Q: A methionine in a surface loop, followed by an arginine, marks this site on a bacterial thioredoxin-like fold domain-containing protein. The binder is an antibody Fv, numbered sequentially along each chain.

Target: MEIKILGTGCSNCKKLEANTKEAVKELNVDAQIIKVEDIRDIMKYGVMRTPAIVINEKVKMFGKVCTVDEIKKYISDEK

Starting binder: VH: EVQLVESGGGLVQPGGSLRLSCAASEFTVSDYIMSWVRQAPGKGLEWVSVIGTKGNIEYADSVKGRFTISRDSSKNTLYLQMNSLRAEDTAVYYCARKGLYFYFDYWGQGTLVTVSS VL: DIQMTQPPSPLFASVGDRVTITCRASQSVGEGVAWYQQKPGKAPKLLIYKADSLQSGVPSRFSGSGSETEFTLTISSLQPDDFATYYCQQSWLGKPTFGQGTKVEIK

Here is the predicted structure of the unmutated complex.
Amino acid sequence: MEIKILGTGCSNCKKLEANTKEAVKELNVDAQIIKVEDIRDIMKYGVMRTPAIVINEKVKMFGKVCTVDEIKKYISDEK
Amino acid sequence: EVQLVESGGGLVQPGGSLRLSCAASEFTVSDYIMSWVRQAPGKGLEWVSVIGTKGNIEYADSVKGRFTISRDSSKNTLYLQMNSLRAEDTAVYYCARKGLYFYFDYWGQGTLVTVSS
Amino acid sequence: DIQMTQPPSPLFASVGDRVTITCRASQSVGEGVAWYQQKPGKAPKLLIYKADSLQSGVPSRFSGSGSETEFTLTISSLQPDDFATYYCQQSWLGKPTFGQGTKVEIK
Repeated sequence: MEIKILGTGCSNCKKLEANTKEAVKELNVDAQIIKVEDIRDIMKYGVMRTPAIVINEKVKMFGKVCTVDEIKKYISDEK
Repeated sequence: EVQLVESGGGLVQPGGSLRLSCAASEFTVSDYIMSWVRQAPGKGLEWVSVIGTKGNIEYADSVKGRFTISRDSSKNTLYLQMNSLRAEDTAVYYCARKGLYFYFDYWGQGTLVTVSS
Repeated sequence: DIQMTQPPSPLFASVGDRVTITCRASQSVGEGVAWYQQKPGKAPKLLIYKADSLQSGVPSRFSGSGSETEFTLTISSLQPDDFATYYCQQSWLGKPTFGQGTKVEIK
């Protein structure tokens, strides 16, 4: 499972990354967390805002610092 | 040069419908996040709707269910279908392109929509 | 929705003045703020993006600063072409929202 955090290193991007690490830990899932910080690469995902979370190449949310519980739901929705 | 040209504005009665068009040149509409932003007379800017490069769409709460954003790649044109128009929809409507970091880097000159009995 | 608050309009200034316009977000928006200039009968023009980055073709007398909730647009030496209305906008969190605008008028 690949989880990508899209954002240019802003404070909200760091918060989303931290919450994602916690969600992965709480679910005890085998996931690789990848930061995507180059704006041109970020825009290729078609997100309309940052930060964003992408799981297995599917955009789950953008423009929000998702809570740990919200991220756990997004991870659980993936096969 | 990048240009955005809005058209289709006019006078319409409350409850009426109107379709705005935005013809783009020097870039492909579907390669960019495109948006409608409006400005009521003497008032500030209000975001209305957006369509993303993957076809995902969002609306302001004030227009949701009444307005429909779309695009036609063959005509390189963005549209706003406005139904059930109200007096508070009276505004200049701008077509705007989102550039790097999701800010509006190019704007059209706007088209005026007046909703009045 | 995130509210963007600008000081009351108008702001009176003279050519050559240092003009500072502030913008406050109701919650943290990181660096996700842009500034636009609008003249009567014209579309807005992007000046500053990502809080402090100057858009190509914009004079260097314009600068931006701030992060999180407090943002500032500065015109270091006001020119006649700079009498206009200025809007801040956030577009990184939630739906895009604009400040109500600050009109810079001749003193």

How does it sit?

A: Every structure and outcome here is computed, not measured. Binder residues carry VH or VL; the others are the target's. VH Ile33, Val50 and Glu58 gather around Met48, while VH Phe102 lies against Ile39, Met43 and Val47 through Thr50. This design is the first template.

Q: Take valine in place of VL Pro96, which grazes Arg49 from CDR-L3. Does it bind worse?

A: No, it is predicted to bind better and becomes the template. Valine makes no steady target contact, so the benefit may lie in loop shape.

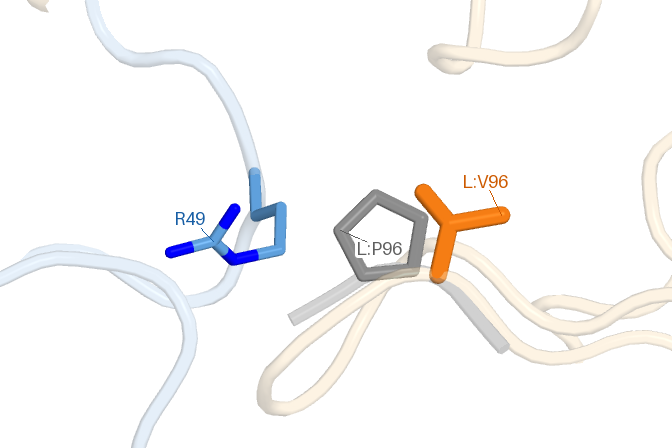
Valine in place of VL Pro96 near Arg49, with the old side chain gray, the new orange and target residues blue. Here and below, any dashes link polar atoms that lie close in one sampled model; only those that persist from model to model count as bonds in the text.

Q: Now phenylalanine in place of VH Asn56, which brushes Met48 and Phe62, and glutamate in place of VH Lys98, which brushes Met48. Does the hold change?

A: Yes, the modelled hold improves, and both swaps carry forward. The CDR-H2 ring covers Gly46, Met48, Val59 and Phe62, a largely hydrophobic patch. Glutamate finds no steady contact but removes a positive charge near Arg49. Either could contribute.

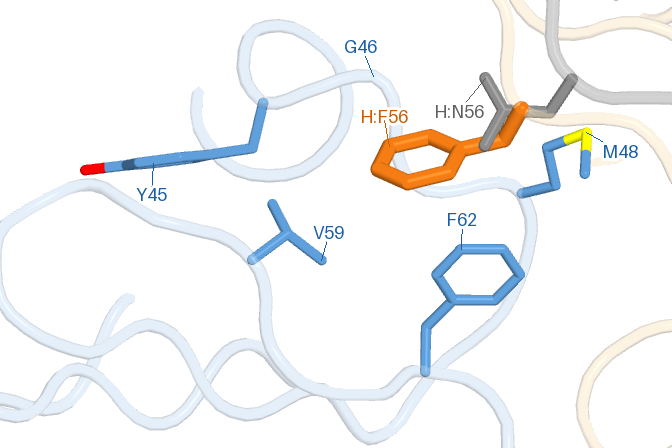
Phenylalanine in place of VH Asn56, with Met48, Val59 and Phe62.

Q: VH Glu58 touches Met48 and forms a salt bridge with Arg49; VL Gly94 makes backbone hydrogen bonds to Arg49 and Gly63. Are tryptophan and aspartate, respectively, tolerated?

A: Yes, with predicted affinity about unchanged, so the template stays. Tryptophan lies against Met48, Arg49 and Phe62, while aspartate keeps only the Gly63 bond. Added packing may offset the lost polar contacts.

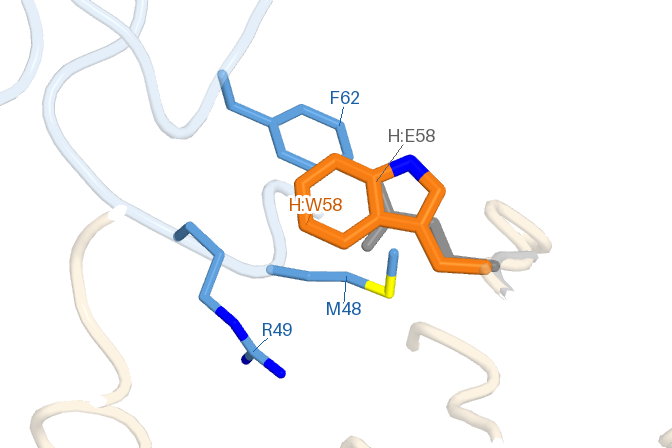
Tryptophan in place of VH Glu58, with Met48, Arg49 and Phe62.

Q: What does leucine in place of VL Gly94, with those two backbone bonds, do to affinity?

A: It sharply reduces predicted affinity. Leucine meets Met48, both bonds vanish, and VH Phe56 leaves Gly46 and Val59. The hydrophobic side chain seems to shift the pose.

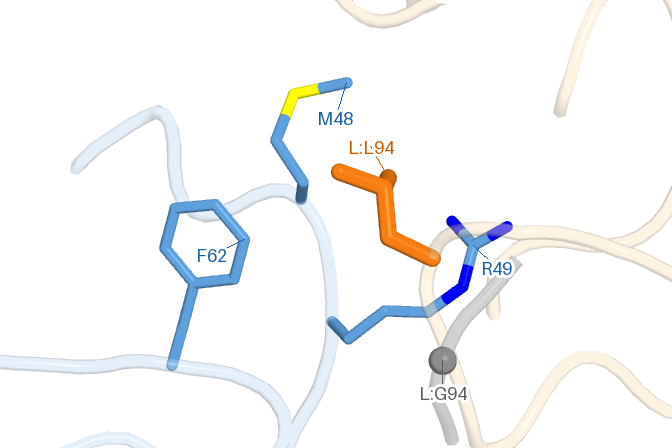
Leucine in place of VL Gly94, with Met48, Arg49 and Phe62, the old binder overlaid on the new pose.

Q: Return to tryptophan in place of VH Glu58 and aspartate in place of VL Gly94, adding asparagine in place of VL Ser53, which has no steady contact. Is this step worse than the template?

A: No, predicted binding is about the same, and nothing is kept. Tryptophan packs as before and aspartate holds both backbone bonds. Asparagine stays clear of the target, probably why it matters little.

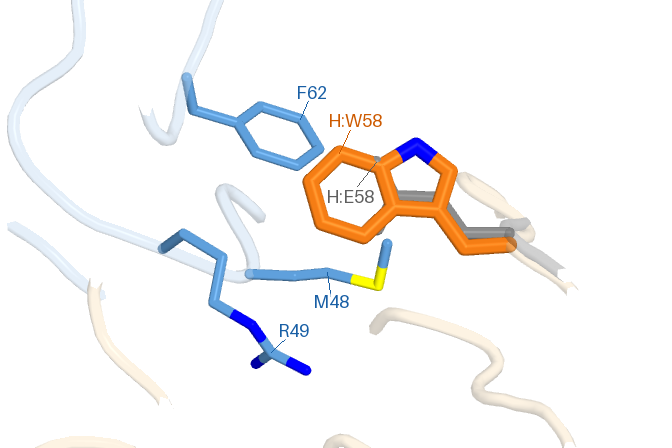
Tryptophan in place of VH Glu58, beside Met48, Arg49 and Phe62.

Q: VH Lys54 hydrogen-bonds to the Lys44 backbone and rests on Tyr45 and Gly46. Does proline there alter the hold?

A: Yes, the modelled hold is far weaker. Only the Gly46 contact survives, and proline's rigid backbone may suit CDR-H2 poorly.

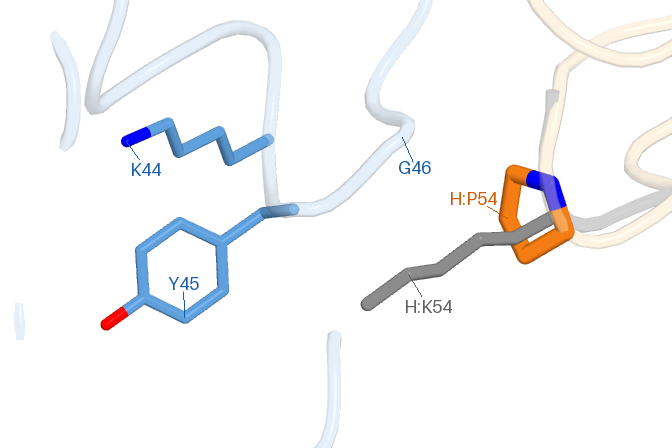
Proline in place of VH Lys54, with Lys44, Tyr45 and Gly46.

Q: Is methionine in place of that VH Lys54 tolerated, alongside glutamate in place of the backbone-bonding VL Gly94?

A: Yes, expected affinity is about level, and the template stands. Glutamate preserves both bonds. Methionine, like proline, touches only Gly46, which suggests proline's cost goes beyond lost contacts, unless glutamate compensates here.

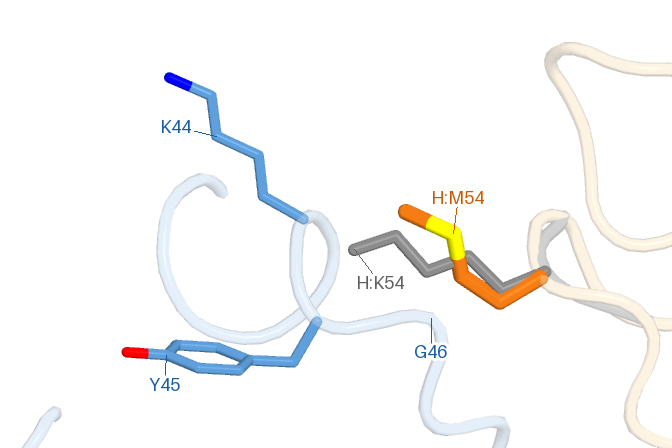
Methionine in place of VH Lys54, with Lys44, Tyr45 and Gly46.

Q: Combine tryptophan in place of VH Glu58 and aspartate in place of VL Gly94 with phenylalanine in place of VH Tyr103, which lacks steady contact. What happens to affinity?

A: Predicted affinity rises, and all three enter the template. Tryptophan again spans Met48, Arg49 and Phe62, aspartate bonds to Gly63, and VL Trp92 gains packing on Thr50. The pair alone is neutral, so phenylalanine appears to tip the balance, perhaps indirectly, since it has no steady contact either.

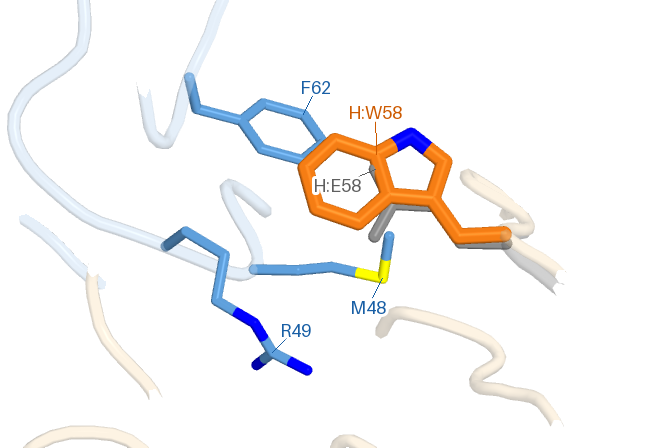
Tryptophan in place of VH Glu58, near Met48, Arg49 and Phe62.

Q: Next, phenylalanine in place of VH Tyr101, which touches Ile39, and leucine in place of VL Trp92, which packs against Thr50 and bonds with it backbone to backbone. Is binding worse?

A: Yes, far worse in the prediction. Phenylalanine retains Ile39, but leucine only skims its surroundings, and VL Ser28 loses its bond to Ser11. Losing the large ring looks likelier as the cause, though neither swap is isolated.

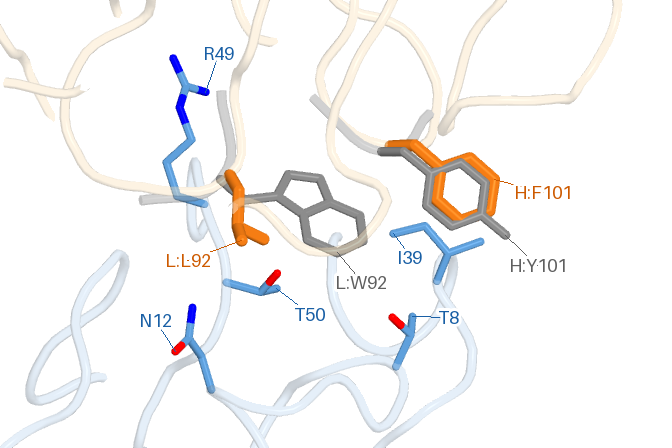
Leucine in place of VL Trp92 and phenylalanine in place of VH Tyr101, with Asn12, Ile39, Arg49 and Thr50.

Q: Consider aspartate in place of VH Val50, tryptophan in place of VH Lys54 and isoleucine in place of VH Tyr101. The old residues touch Met48, Lys44 through Gly46, and Ile39, respectively. Does the hold differ?

A: Yes, the predicted hold falls steeply, and the binder cannot be placed reliably. Burying a charge beside Met48 could be costly, but any of the three might be responsible.

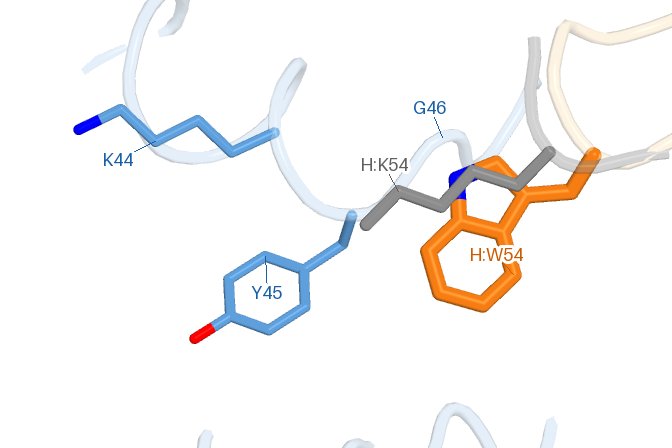
Tryptophan in place of VH Lys54, with Lys44, Tyr45 and Gly46.

Q: VL Ser91 makes a backbone bond to Arg49, and VL Leu93 lightly touches Asn12, Thr50, Pro51, Gly63 and Lys64. Is lysine tolerated in place of both?

A: No, much predicted affinity is lost. VL Lys91 presses against Arg49 and VL Lys93 takes up a backbone bond to it, while several VH contacts slip. Positive charges near Arg49 and Lys64 are plausibly repelled.

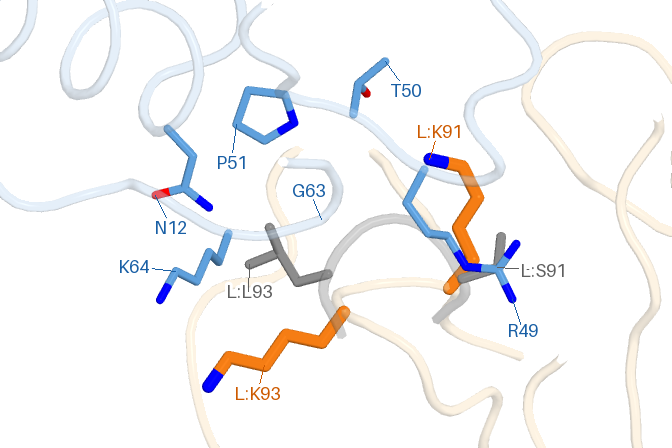
Lysines in place of VL Ser91 and Leu93, with Arg49, Gly63 and Lys64.

Q: In that same stretch along Arg49 and Thr50, what about leucine in place of VL Ser91 and asparagines in place of VL Trp92 and Leu93?

A: Computed affinity drops greatly. Leucine packs on Arg49 without the bond, VL Asn92 loses Thr50, and VL Asn93 bonds to Asn12. No charge is added, so a disturbed CDR-L3 fit could underlie both this step and the previous one.

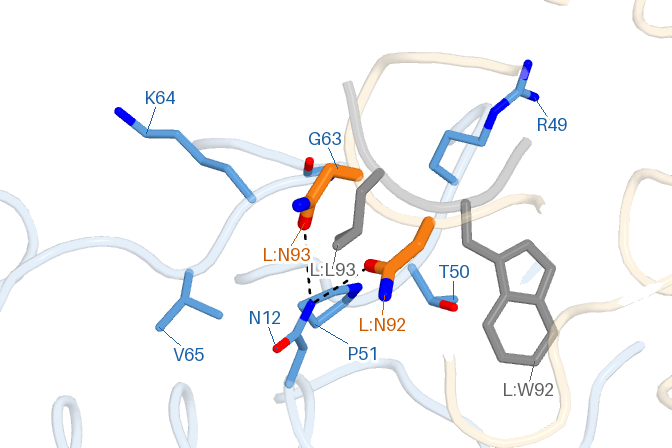
Asparagines in place of VL Trp92 and Leu93, with Asn12, Arg49 and Thr50.

Q: Is binding worse with leucine in place of VL Asp94, whose backbone bonds to Gly63?

A: Yes, it is predicted to be worse. Leucine keeps that bond and adds one to Arg49, so contacts do not explain it. An acidic side chain may better suit the nearby Arg49 and Lys64.

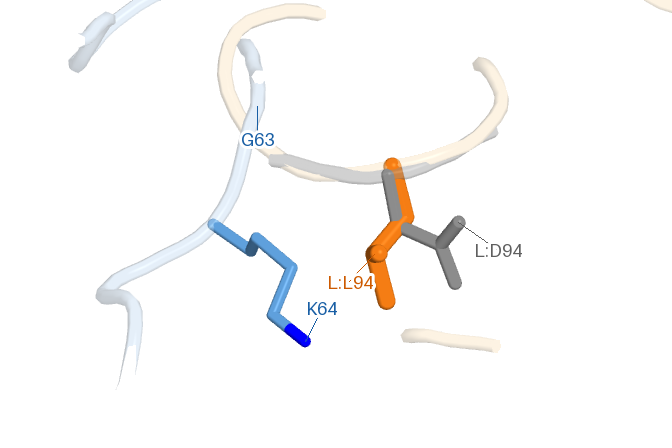
Leucine in place of VL Asp94, with Gly63 and Lys64.

Q: VH Gly52 grazes Met48, and VL Gly30 grazes Cys10 and Asn12. With glutamine and aspartate in their respective places, does the hold change?

A: Yes, the modelled hold is much poorer, with no dependable pose. Either site may lack room for a side chain or need glycine's flexibility.

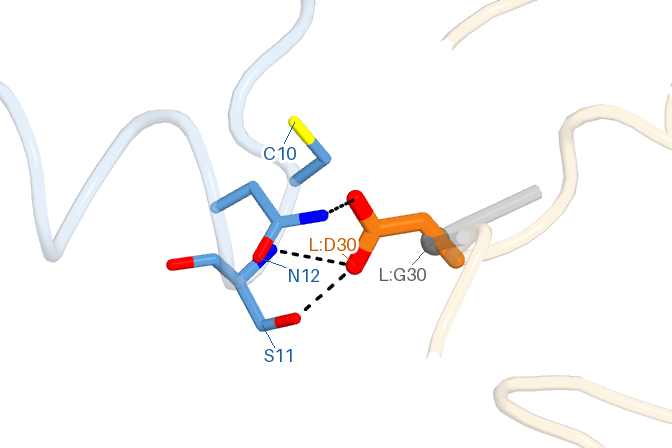
Aspartate in place of VL Gly30, with Cys10, Ser11 and Asn12.

Q: Is glutamate tolerated in place of VH Tyr101, which rests on Ile39?

A: No, predicted affinity falls heavily. Glutamate still reaches Ile39, but VH Leu100 loses Arg40, VH Phe102 loses Val47 and VL Trp92 loses its Thr50 packing. A charge on this hydrophobic spot probably unsettles CDR-H3.

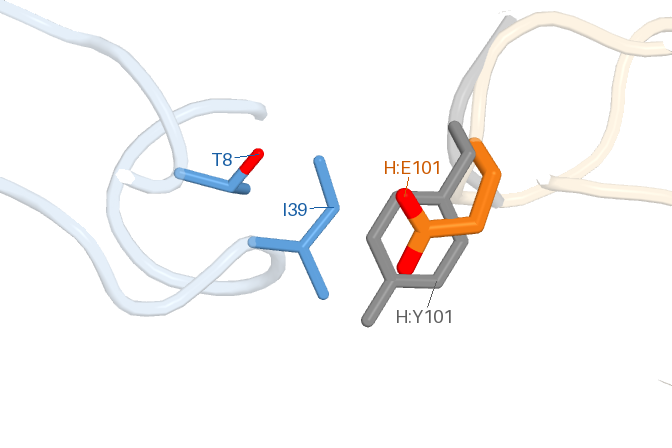
Glutamate in place of VH Tyr101, with Thr8 and Ile39.

Q: Which design is best overall?

A: The template from step eight, predicted to bind far better than the start, with a confidently modelled interface. It carries VH Phe56, Trp58, Glu98 and Phe103, plus VL Asp94 and Val96.

Its sequence: VH: EVQLVESGGGLVQPGGSLRLSCAASEFTVSDYIMSWVRQAPGKGLEWVSVIGTKGFIWYADSVKGRFTISRDSSKNTLYLQMNSLRAEDTAVYYCAREGLYFFFDYWGQGTLVTVSS VL: DIQMTQPPSPLFASVGDRVTITCRASQSVGEGVAWYQQKPGKAPKLLIYKADSLQSGVPSRFSGSGSETEFTLTISSLQPDDFATYYCQQSWLDKVTFGQGTKVEIK

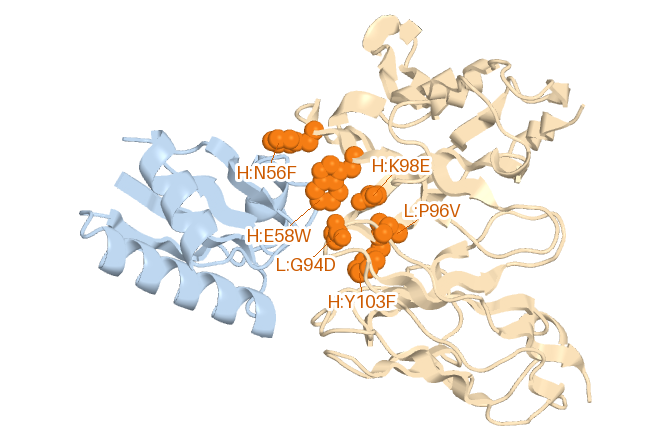
The whole final complex, target pale blue and binder pale orange, with changed side chains as orange spheres.

Q: What does this target want from a binder?

A: The predictions favor hydrophobic cover around Met48: VH Ile33, Val50 and Phe102, with aromatics at VH 56 and 58 reaching Phe62. Ile39 suits the ring of VH Tyr101, and Arg49 pairs with VH Glu98 in the final model. CDR-L3 lays its backbone along Arg49, Thr50 and Gly63, preferring small VL Ser91, bulky VL Trp92, and glycine or an acid at VL 94.

They disfavor proline at VH 54, glutamate at VH 101 and leucine at VL 94. Less certainly, since those swaps come in groups, avoid charge at VH 50, lysines in CDR-L3, and side chains at VH Gly52 or VL Gly30.